# Nanobody side chains at the surface of an archaeal PIN-like protein

A surface rich in lysine, arginine and glutamate poses a chemical dilemma. These side chains offer salt bridges and hydrogen bonds at their tips and nonpolar contact along their stems, but a binder must compensate for any water it displaces from their charges. The site considered here, formed by strands, helices and loops of an archaeal DUF5615 family PIN-like protein, mixes such residues with aromatic and aliphatic ones. All structures and binding outcomes below come from computation rather than measurement.

Target sequence: MTVKFFLDENIPNSSVKALRDMGYEVEHARTAGFKGSSDDEIAKYAKEQKAILVSRDLDFGNILWYPEGSHHGVLIIRLPYDYTADQITKKLKEFVEKIEVENLVGHITILELGRYRMREI

Starting nanobody (VHH): QVQLVESGGGLVQAGDSLRLSCAASGRTSSIVASGWFRQALGKEREFVAVIDLKGTTTYYTDSVKGRFTISRDNAKNTVYLQMNSLKPEDTAVYYCARSNTFFDQGTFYASEVDYWGQGTQVTVSS

The predicted pose of the binder on its target:
């Protein structure tokens, strides 16, 4: 069964093609009708679709706002603010190539330069 | 929590081989780095080897490259250290180490280890 991704608005559109070229089902908030939607709407939709929510927003990992059962899985991208869209897409692609993406299910994963960490939901 | 149990240590002669095992139990689903450290008498604990969750990325300290191999069996939640061509300098207590963080920079920092084993003694006589 192929892992699905849902990309928040703060993830570059170029990441859609990058992940689709790797064989994943991918939706982006802008093209899926969620432009300007609240974080809660985004999280709810990703959960309903059984998709890994990909975002630069650390709030999706906050257990006070998103308790157990709120997410199918979350990948939070914490790269420097001055990274371009191409740099963000490149890092995301490299990470997904390196791991078993099924392990993202049931976890909050934080990707940083030169490291990543995982926490159970 | 996570509990780690090492086995396979012992007394051997220089040039011999040993295989260390580290079985993990408990809540292991978030562990993304597994490895080994060692501590010789009177010295600080030092990094030996690390393997990522997928088992495809491995790093070694320079002094063991080509002699030691880290591997994993995910079905058994077990990590192995195959130690070949052992030298007296390899004498140490070997500690299994696991972490929820993976550093893709060629090492594994002791400060980032979340779970330690009890240690197993390896003694290599000349």
């Amino acid at each position: 069964m192929t892992v699905k991704f849902f990309l928040d608005e703060n993830i570059p559109n170029s990441s859609v093609k990058a992940l689709r070229d790797m064989g994943y089902e991918v939706e982006h908030a802008r093209t899926a009708g969620f432009k300007g939607s609240s974080d809660d709407e985004i999280a709810k939709y990703a959960k309903e679709q059984k998709a890994i929510l990909v975002s630069r927003d650390l709030d999706f990992g906050n257990i006070l706002w998103y308790p157990e059962g709120s997410h199918h899985g979350v990948l939070i991208i914490r790269l420097p603010y001055d990274y371009t869209a191409d740099q963000i897409t490149k890092k995301l692609k490299e990470f997904v190539e390196k791991i078993e993406v099924e392990n993202l299910v049931g976890h909050i994963t934080i990707l940083e330069l030169g490291r990543y960490r995982m926490r159970e939901i | 929590q996570v509990q780690l149990v090492e086995s396979g240590g012992g007394l051997v002669q220089a040039g011999d081989s040993l295989r260390l095992s580290c079985a993990a139990s408990g809540r292991t689903s978030s562990i993304v780095a597994s490895g080994w450290f060692r501590q010789a008498l009177g010295k600080e604990r030092e990094f030996v080897a690390v393997i990522d969750l997928k088992g495809t990325t491995t790093y070694y300290t320079d002094s063991v490259k080509g002699r030691f191999t880290i591997s994993r069996d995910n079905a058994k939640n077990t990590v192995y250290l195959q130690m070949n061509s052992l030298k007296p300098e390899d004498t140490a207590v070997y500690y299994c180490a696991r972490s929820n963080t993976f550093f893709d920079q060629g090492t594994f920092y002791a400060s980032e280890v979340d779970y330690w084993g009890q240690g197993t003694q390896v003694t290599v006589s000349s």

Numbering is sequential along each chain, not by antibody convention. Mutations always refer to the binder, and each trial is built on and compared with the running best.

(1) The first trial is p.Ser30Lys + p.Phe103Gln + p.Asp104Asn. In CDR1, Ser30 hydrogen-bonds to target His107 and the Glu120 backbone and touches Met118. In CDR3, Phe103 rests against target Arg115, while Asp104 forms a salt bridge with target Lys98 and a main-chain hydrogen bond with Gly114. The variant comes out far behind in the prediction. It has no reliable pose, and the loss cannot be assigned to any one mutation.

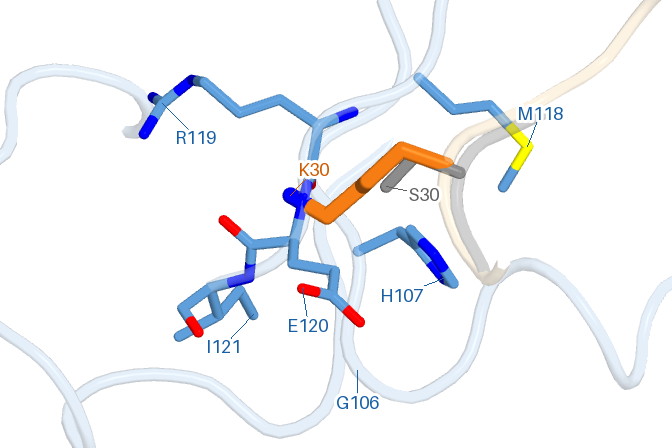
The p.Ser30Lys site, overlaid on the earlier pose near target His107, Met118 and Glu120, with the old side chain gray, the new one orange and target residues blue. Dashes in these pictures mark polar contacts in a single prediction; only those that persist from model to model count as bonds in the text.

(2) The mutation p.Thr101Tyr replaces a CDR3 threonine lying against target Arg115 and Arg117. Predicted binding is far worse, and the design is dropped. No dependable placement emerges, but one possibility is that the large ring cannot fit where the compact threonine sits.

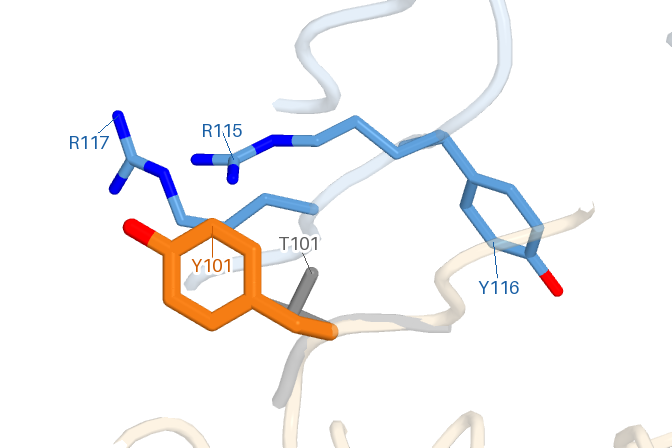
The p.Thr101Tyr site with target Arg115, Tyr116 and Arg117.

(3) In CDR2, p.Leu53Gln changes a leucine that touches target Asn103. This design is predicted to bind better and becomes the running best. Glutamine keeps the contact and adds a hydrogen bond to Asn103, suggesting that this exposed amide prefers a polar partner to a hydrocarbon.

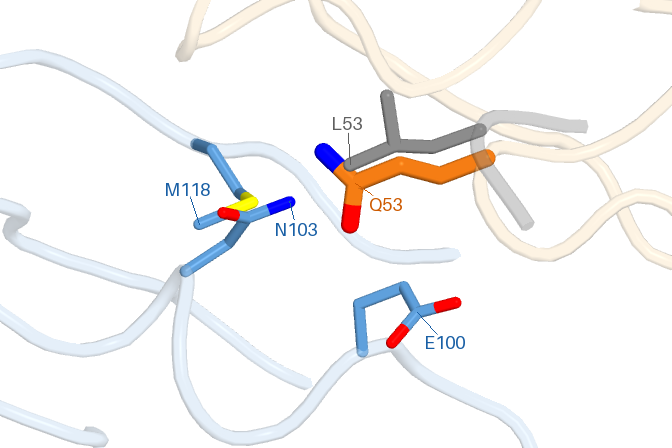
The p.Leu53Gln site with target Glu100, Asn103 and Met118.

(4) The mutation p.Thr57Asp places a charge in CDR2, where threonine only grazes target Lys98. It comes out behind in the prediction and is set aside. Asp57 does form a salt bridge with Lys98, and binder Lys54 gains contacts with target Lys98 and Ile99. The contacts do not explain the loss, although Lys98 already pairs with binder Asp104 and may have little use for another carboxylate.

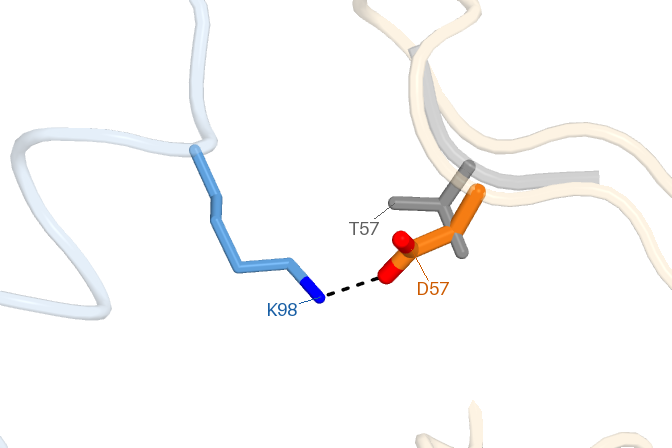
The p.Thr57Asp site with target Lys98.

(5) In CDR3, p.Asn100Leu alters a residue whose main chain hydrogen-bonds to that of target Met118. The variant is predicted to bind worse, so asparagine stays. The bond survives, but binder Ser30 loses contact with Met118. Asparagine may help position the neighboring loop in a way that leucine cannot.

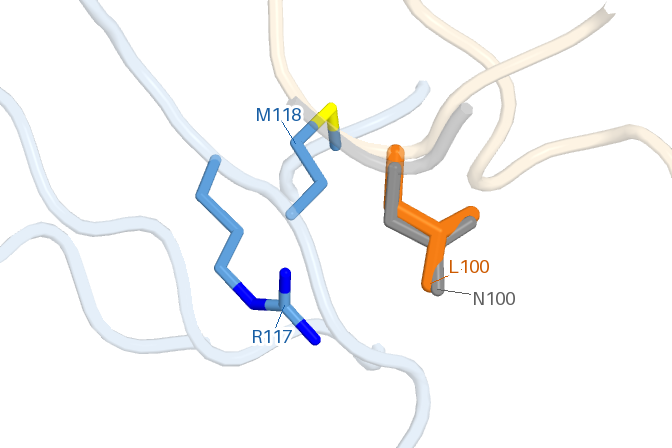
The p.Asn100Leu site with target Arg117 and Met118.

(6) The mutation p.Phe103Tyr adds a hydroxyl to the ring resting on target Arg115. The prediction is essentially unchanged, and the running best stands. Tyrosine keeps the packing and hydrogen-bonds to Arg115, but that bond may merely replace one made with water.

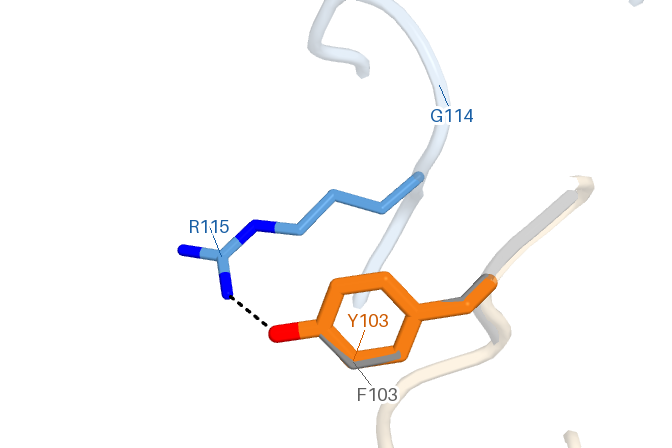
The p.Phe103Tyr site with target Gly114 and Arg115.

(7) With p.Asp104Phe, an aromatic ring replaces the aspartate that pairs with target Lys98 and bonds through its main chain to Gly114. The design comes out ahead in the prediction and is carried forward. Phe104 retains the main-chain bond and nestles among target Phe95, Lys98, Leu111, Gly114, Arg115 and Tyr116. Binder Glu112 gains a salt bridge with target Arg115, while binder Ser30 loses its Met118 contact. Covering this largely nonpolar patch probably outweighs the surrendered ion pair.

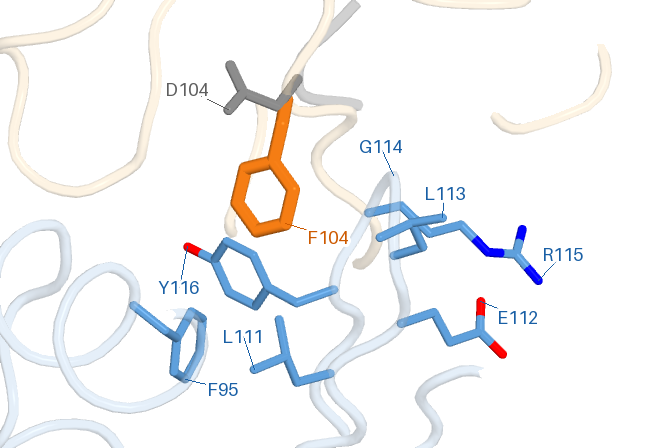
The p.Asp104Phe site with target Phe95, Leu111, Gly114, Arg115 and Tyr116.

(8) The mutation p.Thr57Asp returns on the Phe104 background, where threonine still barely reaches target Lys98. This time the prediction is about level, and the mutation is not retained. The salt bridge to Lys98 forms again. Removing Asp104 may have eased crowding of negative charge, without making the new pair an advantage.

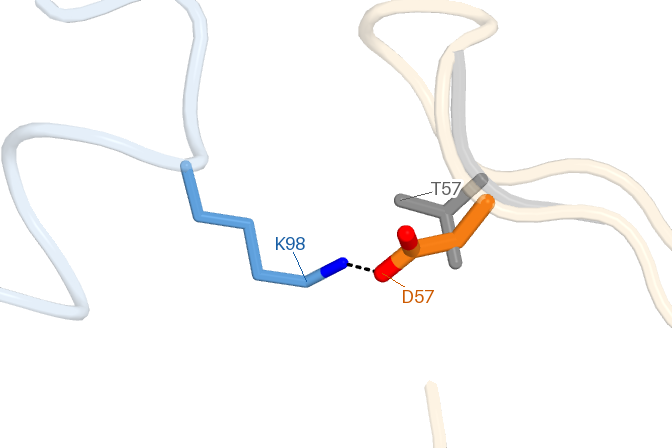
The p.Thr57Asp site with target Lys98, on the Phe104 background.

(9) This trial combines p.Thr57Asp + p.Phe103Tyr + p.Gln105Asp. Thr57 brushes target Lys98, Phe103 lies on target Arg115, and Gln105, in CDR3, scarcely meets target Gly114. Together they are predicted to bind better, and all three enter the running best. Asp57 pairs with Lys98, Tyr103 hydrogen-bonds to Arg115, and binder Ser30 regains target Met118, while Asp105 makes no lasting target contact. Added negative charge may suit this basic region, but no single mutation can take the credit.

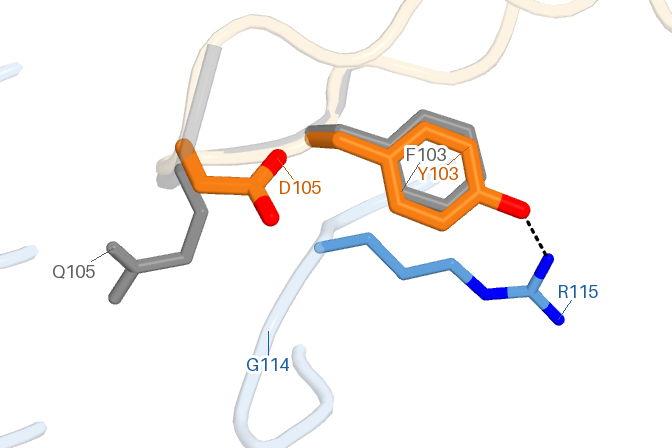
The p.Phe103Tyr and p.Gln105Asp sites with target Gly114 and Arg115.

(10) The reversion p.Asp57Thr removes the aspartate bridging to target Lys98. Predicted binding hardly moves, and Asp57 remains in the running best. Threonine now hydrogen-bonds to Lys98, so this particular salt bridge appears dispensable.

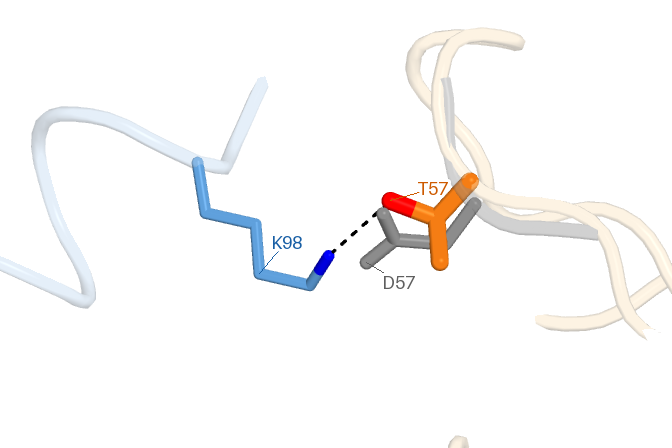
The p.Asp57Thr site with target Lys98.

(11) The mutation p.Tyr103Asn removes the ring that lies against and hydrogen-bonds to target Arg115. The two designs are roughly tied in the prediction, and tyrosine stays. Asparagine makes only glancing contact with target Gly114 and Arg115, implying that the ring contributes little.

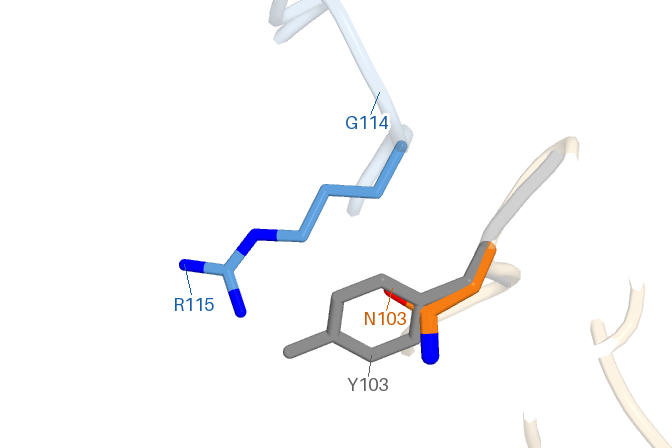
The p.Tyr103Asn site with target Gly114 and Arg115.

(12) In CDR2, p.Asp52Trp replaces another aspartate that forms a salt bridge with target Lys98. The variant comes out behind in the prediction and is discarded. Tryptophan contacts target Lys98, Ile99 and Tyr116 and hydrogen-bonds to Tyr116. However, hydrogen bonds disappear between binder Ser30 and target His107, binder Gln53 and target Asn103, and binder Lys54 and the target Glu97 backbone. Lys54 bonds to Asn103 instead. The new contacts seemingly fail to repay the lost charge pair and the rearrangement.

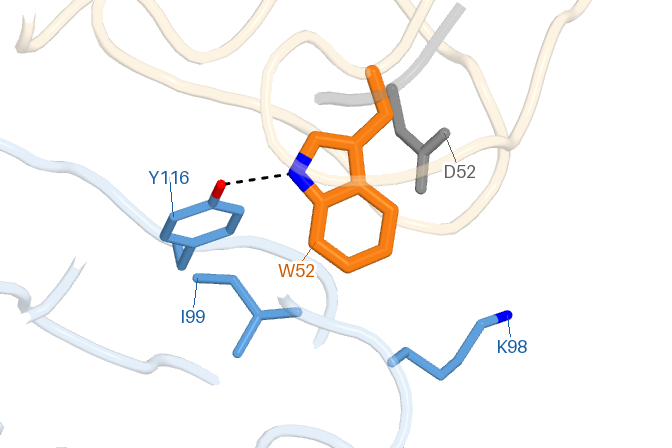
The p.Asp52Trp site with target Lys98, Ile99 and Tyr116.

(13) The mutation p.Asp52Ile exchanges the same partner of target Lys98 for a branched hydrocarbon. This design is predicted to bind far worse, so Asp52 is kept. Isoleucine touches target Lys98 and Tyr116, but binder Gln53 and Lys54 again lose their hydrogen bonds, and Lys54 trades target Ile99 for Asn103 and Met118. Since a smaller replacement also disrupts these contacts, the missing carboxylate is a likelier cause than bulk alone.

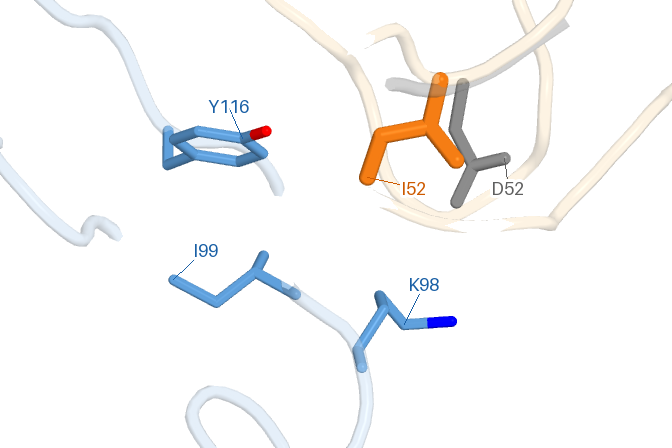
The p.Asp52Ile site with target Lys98, Ile99 and Tyr116.

(14) Next comes p.Ser29His + p.Asn100Phe + p.Tyr103Leu. Ser29, in CDR1, hydrogen-bonds to target His107 and Glu120, Asn100 pairs with the target Met118 backbone, and Tyr103 engages target Arg115. The prediction puts this combination behind, and it is not adopted. His29 only skims His107, Phe100 keeps the main-chain bond, and Leu103 touches Arg115 without a hydrogen bond. The lost serine bonds and a nonpolar residue at position 100 are both plausible causes, but their effects cannot be separated.

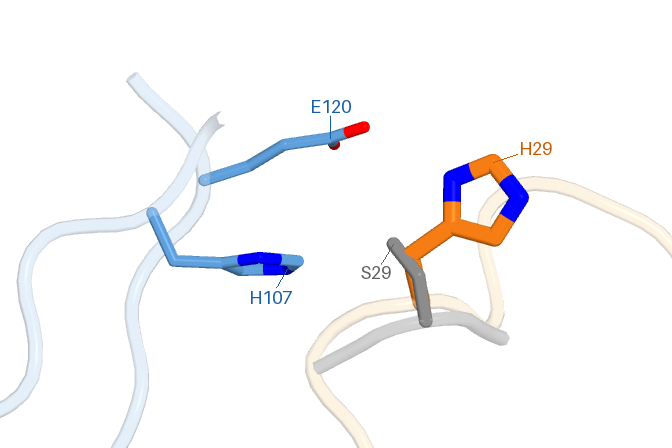
The p.Ser29His site with target His107 and Glu120.

(15) In p.Arg27His + p.Asp52Phe + p.Phe102Ile, all three CDRs change. Arg27 and Asp52 form salt bridges with target Glu120 and Lys98, respectively, while Phe102 contacts target Lys98 and Tyr116 and bonds to the Tyr116 backbone. Binding is predicted to be far worse, leaving the running best in place. His27 has no persistent partner, Phe52 merely lies against Lys98, and Ile102 retains only its Tyr116 interactions. Binder Ser30, Gln53 and Lys54 lose the same hydrogen bonds as with Trp52. This fits a need for Asp52, though the other mutations may contribute.

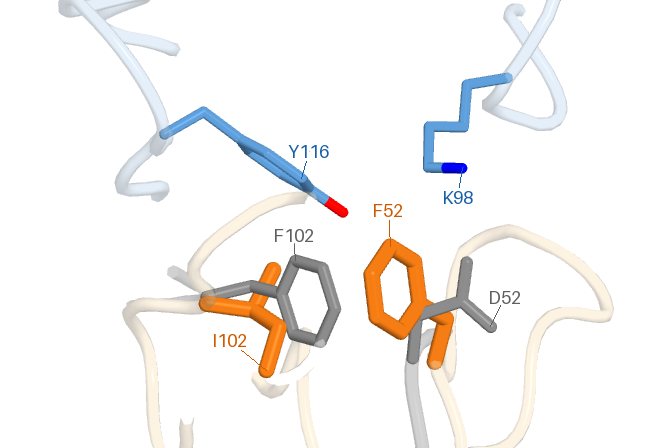
The p.Phe102Ile and p.Asp52Phe sites with target Lys98 and Tyr116.

(16) The mutation p.Tyr103His puts a smaller ring where tyrosine packs against and hydrogen-bonds to target Arg115. The prediction shows no appreciable difference, and tyrosine is retained. Histidine keeps the packing without the bond, again suggesting a tolerant position.

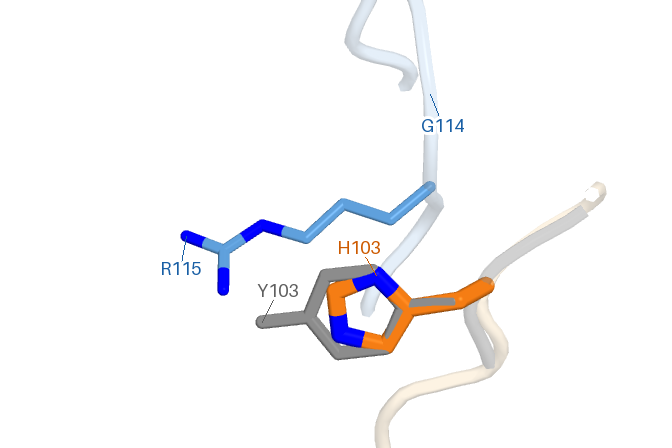
The p.Tyr103His site with target Gly114 and Arg115.

The best design overall is that of trial 9, carrying p.Leu53Gln + p.Thr57Asp + p.Phe103Tyr + p.Asp104Phe + p.Gln105Asp. It is predicted to bind far better than the starting nanobody, and its interface is modelled with confidence.

Final sequence: QVQLVESGGGLVQAGDSLRLSCAASGRTSSIVASGWFRQALGKEREFVAVIDQKGTDTYYTDSVKGRFTISRDNAKNTVYLQMNSLKPEDTAVYYCARSNTFYFDGTFYASEVDYWGQGTQVTVSS

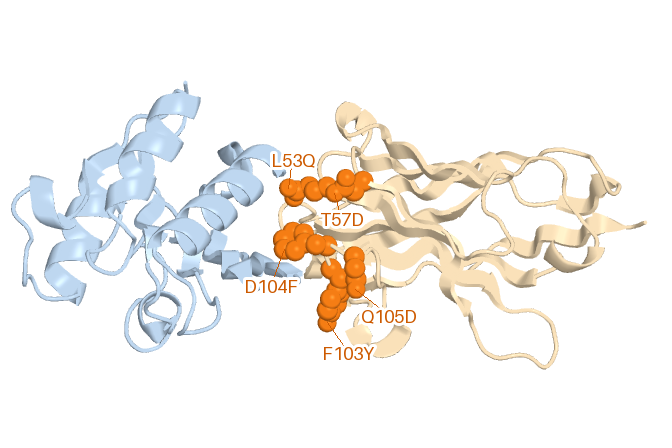
The whole final complex, with the target pale blue, the binder pale orange and side chains differing from the start as orange spheres.

The predictions favor a binder whose CDR3 residues 100, 102 and 104 pair through their main chain with target Met118, Tyr116 and Gly114. Along this stretch, they prefer phenylalanine at 104 for the patch around target Phe95, Leu111 and Tyr116, compact threonine at 101, and asparagine at 100. In CDR2, they favor aspartate at 52 for target Lys98 and glutamine at 53 for target Asn103. Binder Arg27, Ser29 and Ser30, which engage target His107 and Glu120, seem worth preserving along with binder Phe102, although each was changed only in combination. Positions 57 and 103 are more permissive in the improved design, and the value of Asp105 alone is unknown.

The predictions disfavor a bulky ring at 101, nonpolar replacements at 52 and 100, and Asp57 alongside Asp104. An added salt bridge or hydrogen bond is not sufficient in itself for a predicted gain on this surface.